# Reshaping a helical minibinder against a RelE/ParE family toxin

The target is a type II toxin-antitoxin system RelE/ParE family toxin from Inhella sp., or possibly one domain of it: MSSAQGGFQVSYTRQAQDDLLRLYDFLLARARHSEDLARAQEVIDQLREHVERRLSQTPHLYRHPLGNPHLRELVVAAPGAGYVALYDITDSRKVTVIAVRHQLEDDYL

The starting design is an 84-residue minibinder: SRAERRRRVRELVDPGLDQLQWMLEQVEKARSEFEARVRAAARSGGGGRRFRREVAREREHFQRTARRVARMRRKLLRFLRRSA

The site spans a target helix bearing Arg14, Leu21, Tyr24, Asp25 and Leu28, a loop from Ala31 to His33, and the following helix, which bears Ser34, Leu37 and Gln41. Two binder helices lie against it. Every structure and binding outcome here comes from computation, not measurement.

Each candidate is made from the running best, initially the starting design, and its changes are carried forward only if it does better. Changes and unlabelled residues below belong to the binder.

## Candidate 1

Consider p.Phe62Leu with p.Phe79Ile, which greatly worsens predicted binding. Phe62 only grazes target Arg14, whereas Phe79 covers target residues Ala31 to Ser34 and Leu37. The variant cannot be placed reliably, so its contacts cannot show which missing ring matters.

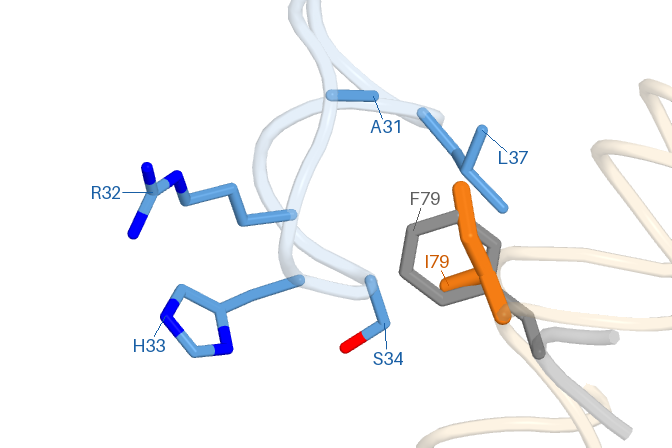
Close-up of p.Phe79Ile beside target Ala31 to Ser34 and Leu37, with the old side chain gray, the new one orange and target residues blue. The close-ups each come from a single predicted structure, whose polar contacts are dashed; a bond that most other predictions lack is treated as absent in the text.

## Candidate 2

For p.Val9Gln, p.Val13Ala and p.Arg71Lys, the prediction is strongly unfavorable. The valines originally touch target Ser34 and, faintly, Leu37, while Arg71 forms a salt bridge with target Asp25. Lysine preserves the charge but has fewer hydrogen-bond donors. With no dependable model of the complex, the cause remains open.

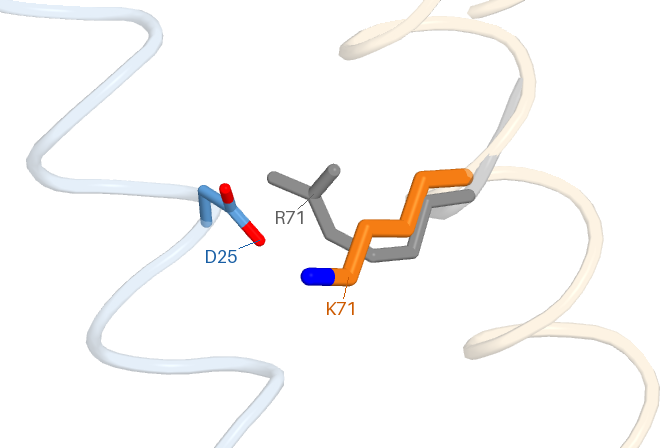
The p.Arg71Lys change near target Asp25, with the variant laid onto the earlier pose.

## Candidate 3

The variant carrying p.Glu58Asp, p.Met72Tyr and p.Lys75Phe is predicted to be a severely impaired binder. Beforehand, Glu58 pairs with target Arg14, Met72 nestles among target Leu21, Tyr24, Asp25 and Leu28, and Lys75 also meets that leucine. Two rigid rings may crowd this patch, though no trustworthy arrangement emerges to confirm it.

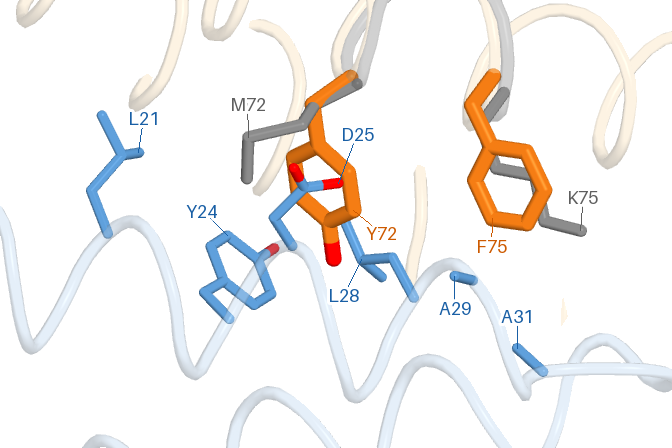
The p.Met72Tyr and p.Lys75Phe changes, overlaid on the earlier pose near target Leu21, Tyr24, Asp25 and Leu28.

## Candidate 4

With p.Asp14Ala and p.Pro15Gln, predicted binding goes up, and both are kept. Position 14 stays clear of the target, and position 15 still just brushes target Gln41. Elsewhere, Arg8 gains a salt bridge with target Glu35, and Gln19 reaches target Ile44 and hydrogen-bonds to target Asp45. Replacing proline and aspartate, both poor helix formers, may steady the first helix.

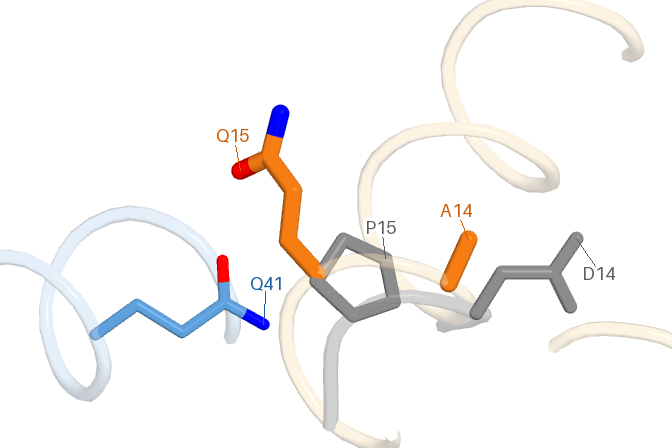
The p.Pro15Gln and p.Asp14Ala changes, shown with target Gln41.

## Candidate 5

Under p.Arg68Ser, p.Arg71His and p.Phe79Asp, computed affinity moves downward. Both arginine salt bridges to target Asp25 vanish, Ser68 only skims target Leu21, and Asp79 abandons the target loop. New contacts from Trp22 and Gln26 to target Tyr12 suggest a shifted binder and apparently do not compensate.

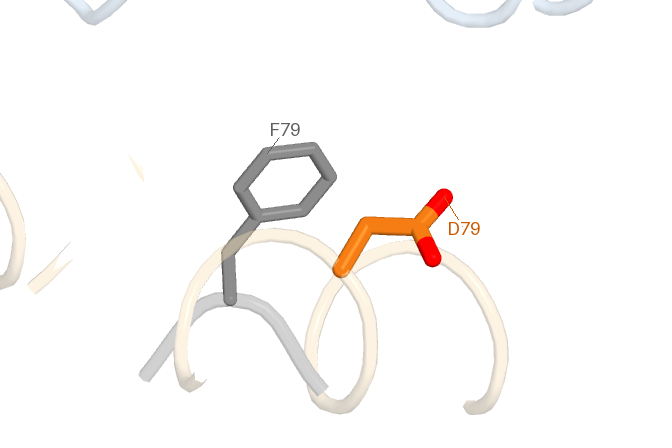
The p.Phe79Asp change, with the old binder laid onto the new pose and no target residue close enough to draw.

## Candidate 6

Predicted binding with p.Trp22Glu, p.Thr65Ala and p.Lys75Gln surpasses that of the running best, and all three are carried forward. Position 22 gives up its contact with target Arg48, position 65 remains marginal, and Gln75 touches target Leu28 more lightly than lysine does. Glu58 settles against target Arg14, but overall the contacts do not explain the gain.

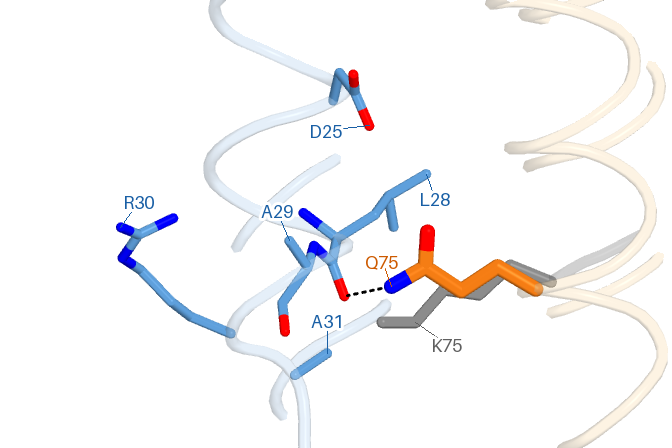
The p.Lys75Gln change beside target Asp25 and Leu28 to Ala31.

## Candidate 7

Consider p.Gln19Ile with p.Arg82Trp, which leaves predicted binding about the same. Ile19 keeps target Tyr24 and adds target Gln41, while Trp82 loses a faint contact with target Arg32. A new salt bridge from Glu22 to target Arg48 may help offset Leu76 parting from target Leu37.

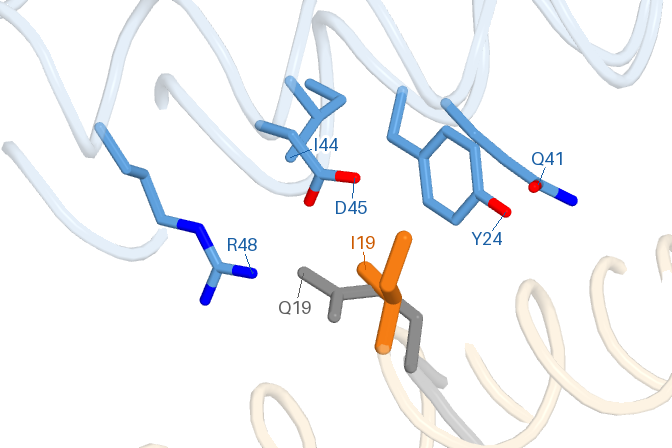
The p.Gln19Ile change among target Tyr24, Gln41, Ile44, Asp45 and Arg48.

## Candidate 8

For p.Ala65Trp and p.Arg68Ile, the computed effect is strongly unfavorable. Trp65 rests against target Asp18 and Leu21 and hydrogen-bonds to the aspartate. Ile68 still meets target Leu21 and Asp25 but loses the salt bridge. Leaving that acid against a nonpolar side chain may be costly, as may the bulk of tryptophan.

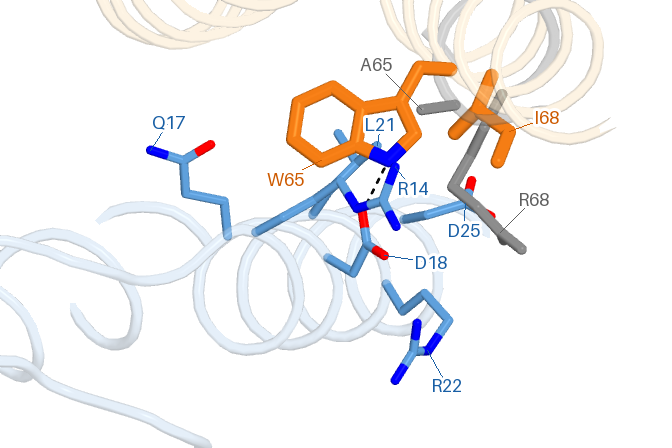
The p.Arg68Ile and p.Ala65Trp changes near target Asp18, Leu21, Arg22 and Asp25.

## Candidate 9

The p.Leu20Glu, p.Glu58Pro and p.Arg82Phe variant is predicted to be a much poorer binder. It puts a charge where Leu20 meets target Tyr24, and a helix breaker where Glu58 pairs with target Arg14. Arg82 is peripheral, near target Arg32. Either of the first two could be disruptive, but the placement is too uncertain to tell.

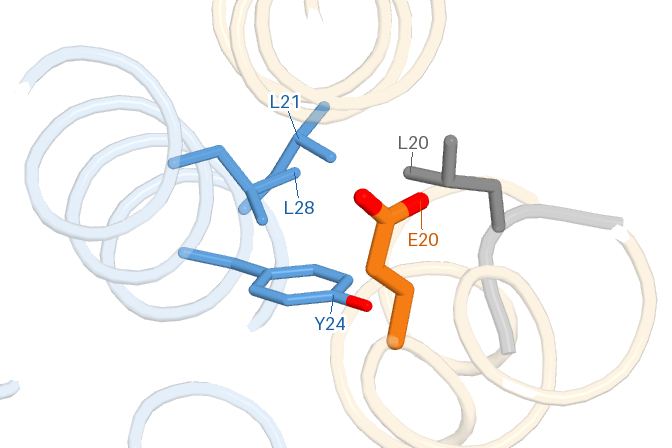
The p.Leu20Glu change, superimposed on the earlier pose beside target Leu21, Tyr24 and Leu28.

## Candidate 10

With p.Val9Arg and p.Val69Phe, predicted binding goes down. Arg9, like valine, merely grazes target Ser34. Phe69 loses the contact that Val69 makes with target Leu21, suggesting that the ring fits poorly where a compact side chain sits well.

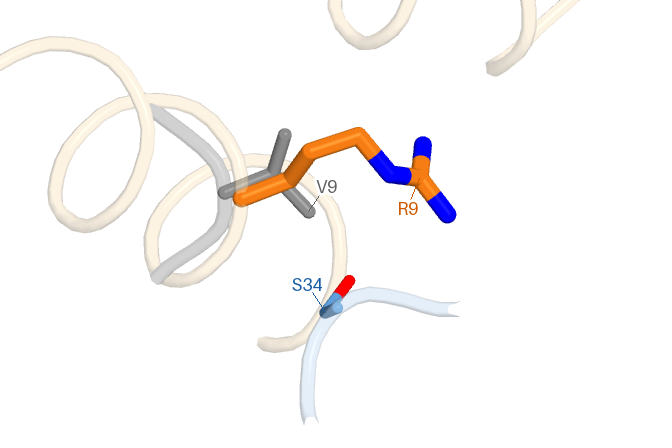
The p.Val9Arg change next to target Ser34.

## Candidate 11

Under p.Met72Val, p.Leu76His and p.Phe79Gln, modelled affinity falls steeply. The original residues form a hydrophobic strip across target Leu21, Tyr24, Leu28 and Leu37. Shortening one and making two polar probably weakens that strip, and no convincing complex is found.

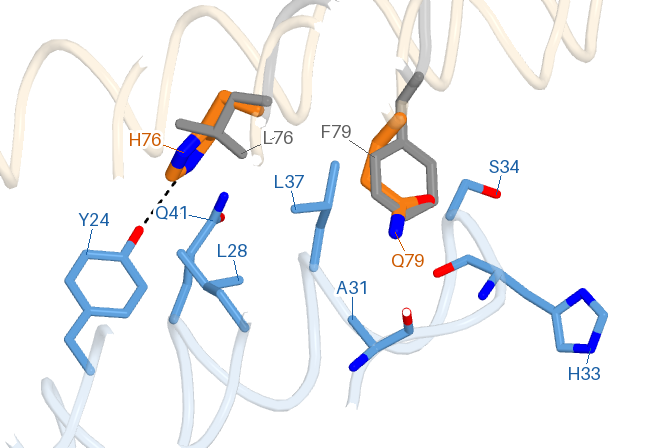
The p.Phe79Gln and p.Leu76His changes near target Leu28, Ala31, His33, Ser34 and Leu37.

## Candidate 12

Predicted binding with p.Gln19Lys, p.Gln26Gly and p.Val27Leu exceeds that of the running best, and the three are kept. Lys19 lays its long chain along target Tyr24, Gln41 and Ile44 and forms a salt bridge with target Asp45. Leu27, unlike valine, reaches target Gln17, adding a backbone hydrogen bond, while position 26 stays marginal. Both new sets of contacts plausibly contribute.

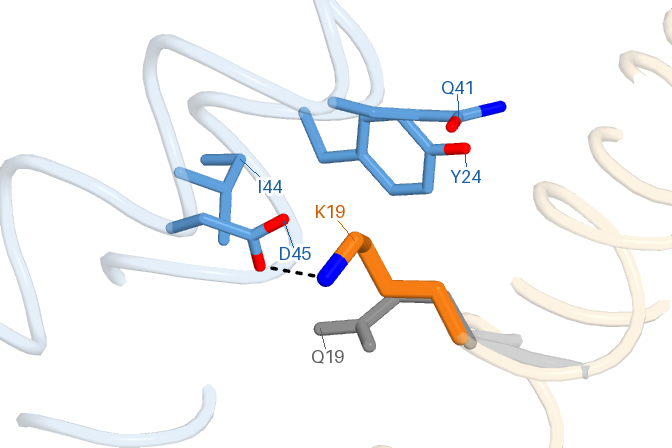
The p.Gln19Lys change with target Tyr24, Gln41, Ile44 and Asp45.

## Candidate 13

Consider p.Gln15Ile, p.Glu58Phe and p.Phe79Leu, which together sharply worsen predicted binding. Position 15 still only brushes target Gln41. Phe58 forfeits the salt bridge with target Arg14, and Leu79 retains only target Ala31 and Arg32. Loosening both ends of the interface together may explain the drop.

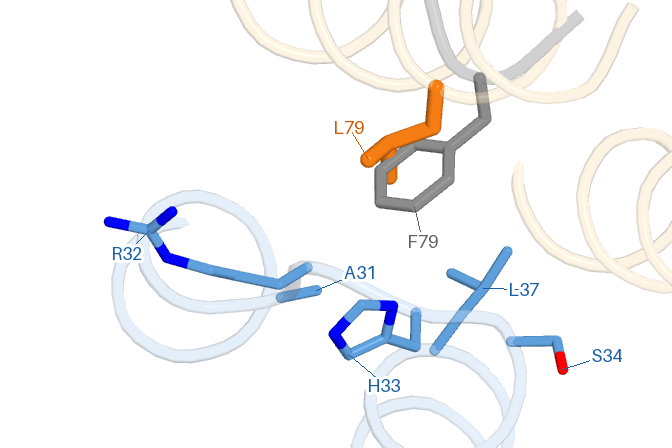
The p.Phe79Leu change beside target Ala31 to Ser34 and Leu37.

## Candidate 14

For p.Arg8Val, p.Gln75Asn and p.Phe79Trp, essentially no effect on binding is predicted. Val8 drops the salt bridge with target Glu35, and Asn75 loses glutamine's hydrogen bond to the backbone of target Leu28. Trp79 covers the same residues as phenylalanine. The two polar links appear dispensable here.

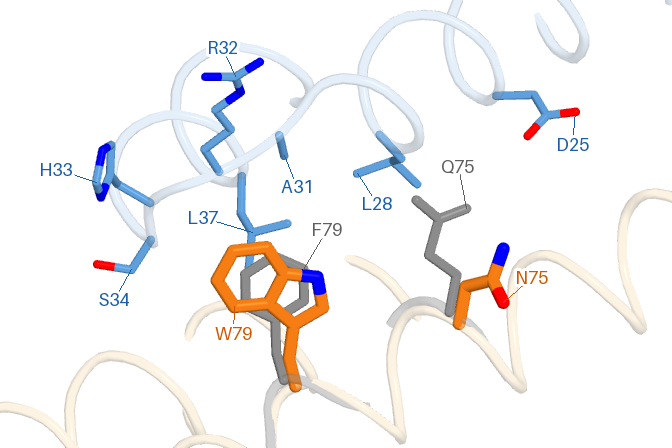
The p.Phe79Trp and p.Gln75Asn changes near target Leu28, Ala31 to Ser34 and Leu37.

## Candidate 15

The p.Gly26Asn, p.Glu58Asp and p.Phe79Thr variant is predicted to be a roughly equivalent binder. Asn26 leans on target Gln17, and Asp58 preserves the bridge to target Arg14. Thr79 keeps only a trace of contact with target Leu37. A ring at 79 is therefore not always needed, perhaps because Leu27 and Ala30 gain contacts with target Asp18 and Arg14.

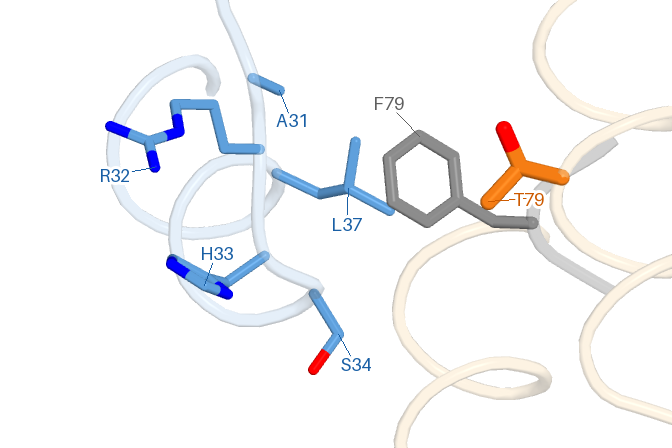
The p.Phe79Thr change alongside target Ala31 to Ser34 and Leu37.

## Candidate 16

With p.Lys19Arg and p.Gln75Asn, predicted binding stays about level. Arg19 keeps the bridge to target Asp45, although it loses target Ile44 and approaches the like charge of target Arg48. The shorter Asn75 only skims target Leu28 and Ala29. Either base seems workable at 19.

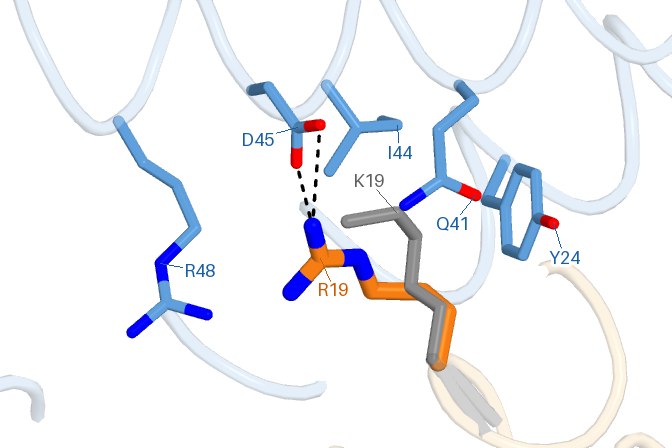
The p.Lys19Arg change among target Tyr24, Gln41, Ile44, Asp45 and Arg48.

## Candidate 17

Under p.Met23Glu, p.Arg71Trp and p.Arg82Tyr, expected affinity drops sharply. In the running best, Met23 lies against target Leu20, Leu21 and Tyr24, Arg71 pairs with target Asp25, and Arg82 hydrogen-bonds to the backbone of target Arg32. Burying an acid while removing a salt bridge is a plausible cause, but the variant has no reliable placement.

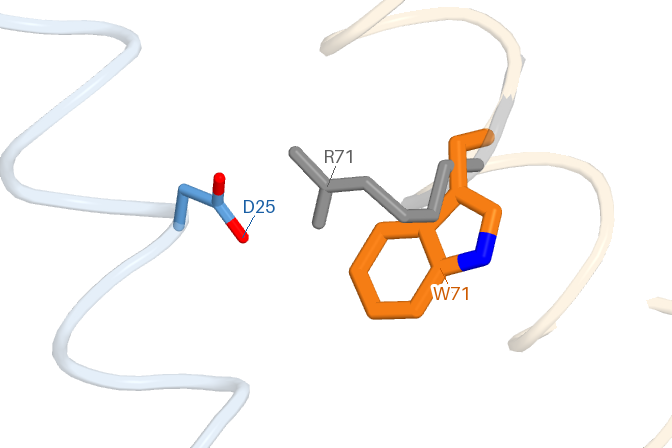
The p.Arg71Trp change near target Asp25, with the variant overlaid on the earlier pose.

## Candidate 18

Predicted binding with p.Arg8Gln, p.Arg68Gln and p.Phe79Trp resembles that of the running best. Gln8 releases target Glu35, and Trp79 again preserves the loop contacts. Gln68 stays against target Leu21 and trades the salt bridge with target Asp25 for a hydrogen bond, suggesting that a long neutral donor suffices while Arg71 remains.

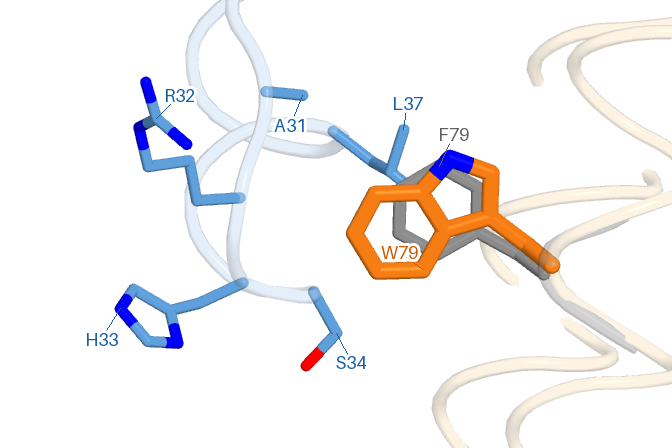
The p.Phe79Trp change against target Ala31 to Ser34 and Leu37.

## What this target wants from a binder

The best design is candidate 12, which includes the changes from candidates 4 and 6. It has a confidently modelled interface and is predicted to bind far better than the starting design.

Its sequence is: SRAERRRRVRELVAQGLDKLQEMLEGLEKARSEFEARVRAAARSGGGGRRFRREVAREREHFQRAARRVARMRRQLLRFLRRSA

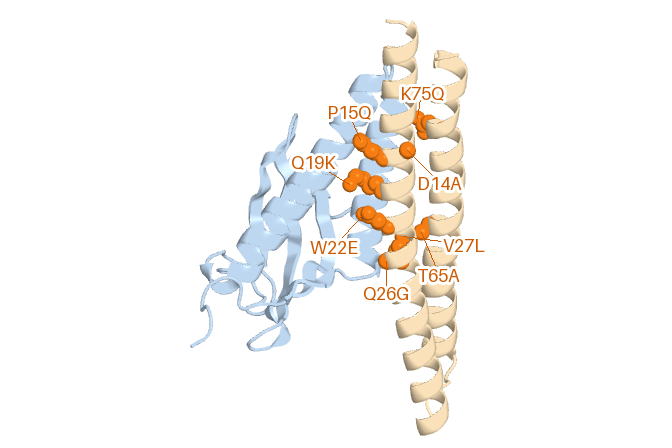
The whole final complex, with the target pale blue, the binder pale orange and side chains that differ from the start as orange spheres.

Because changes always come in groups, preferences at single positions are inferences. The predictions favor a hydrophobic center, with Leu20, Met23, Val69, Met72 and Leu76 covering target Leu21, Tyr24, Leu28 and Leu37. Phenylalanine or tryptophan at 79 covers the target loop most fully, although threonine is tolerated in one combination.

Around that center, they favor arginine at 71 and arginine or glutamine at 68 for target Asp25, an acid at 58 for target Arg14, and a long base at 19 for target Asp45. A first helix without Pro15, and with leucine at 27 reaching target Gln17, accompanies better predicted binding. Position 8 is more forgiving.

The predictions argue against acids or other polar groups in the hydrophobic center, bulky rings at 65, 69 or 72, and removing the partners of target Asp25 and Arg14.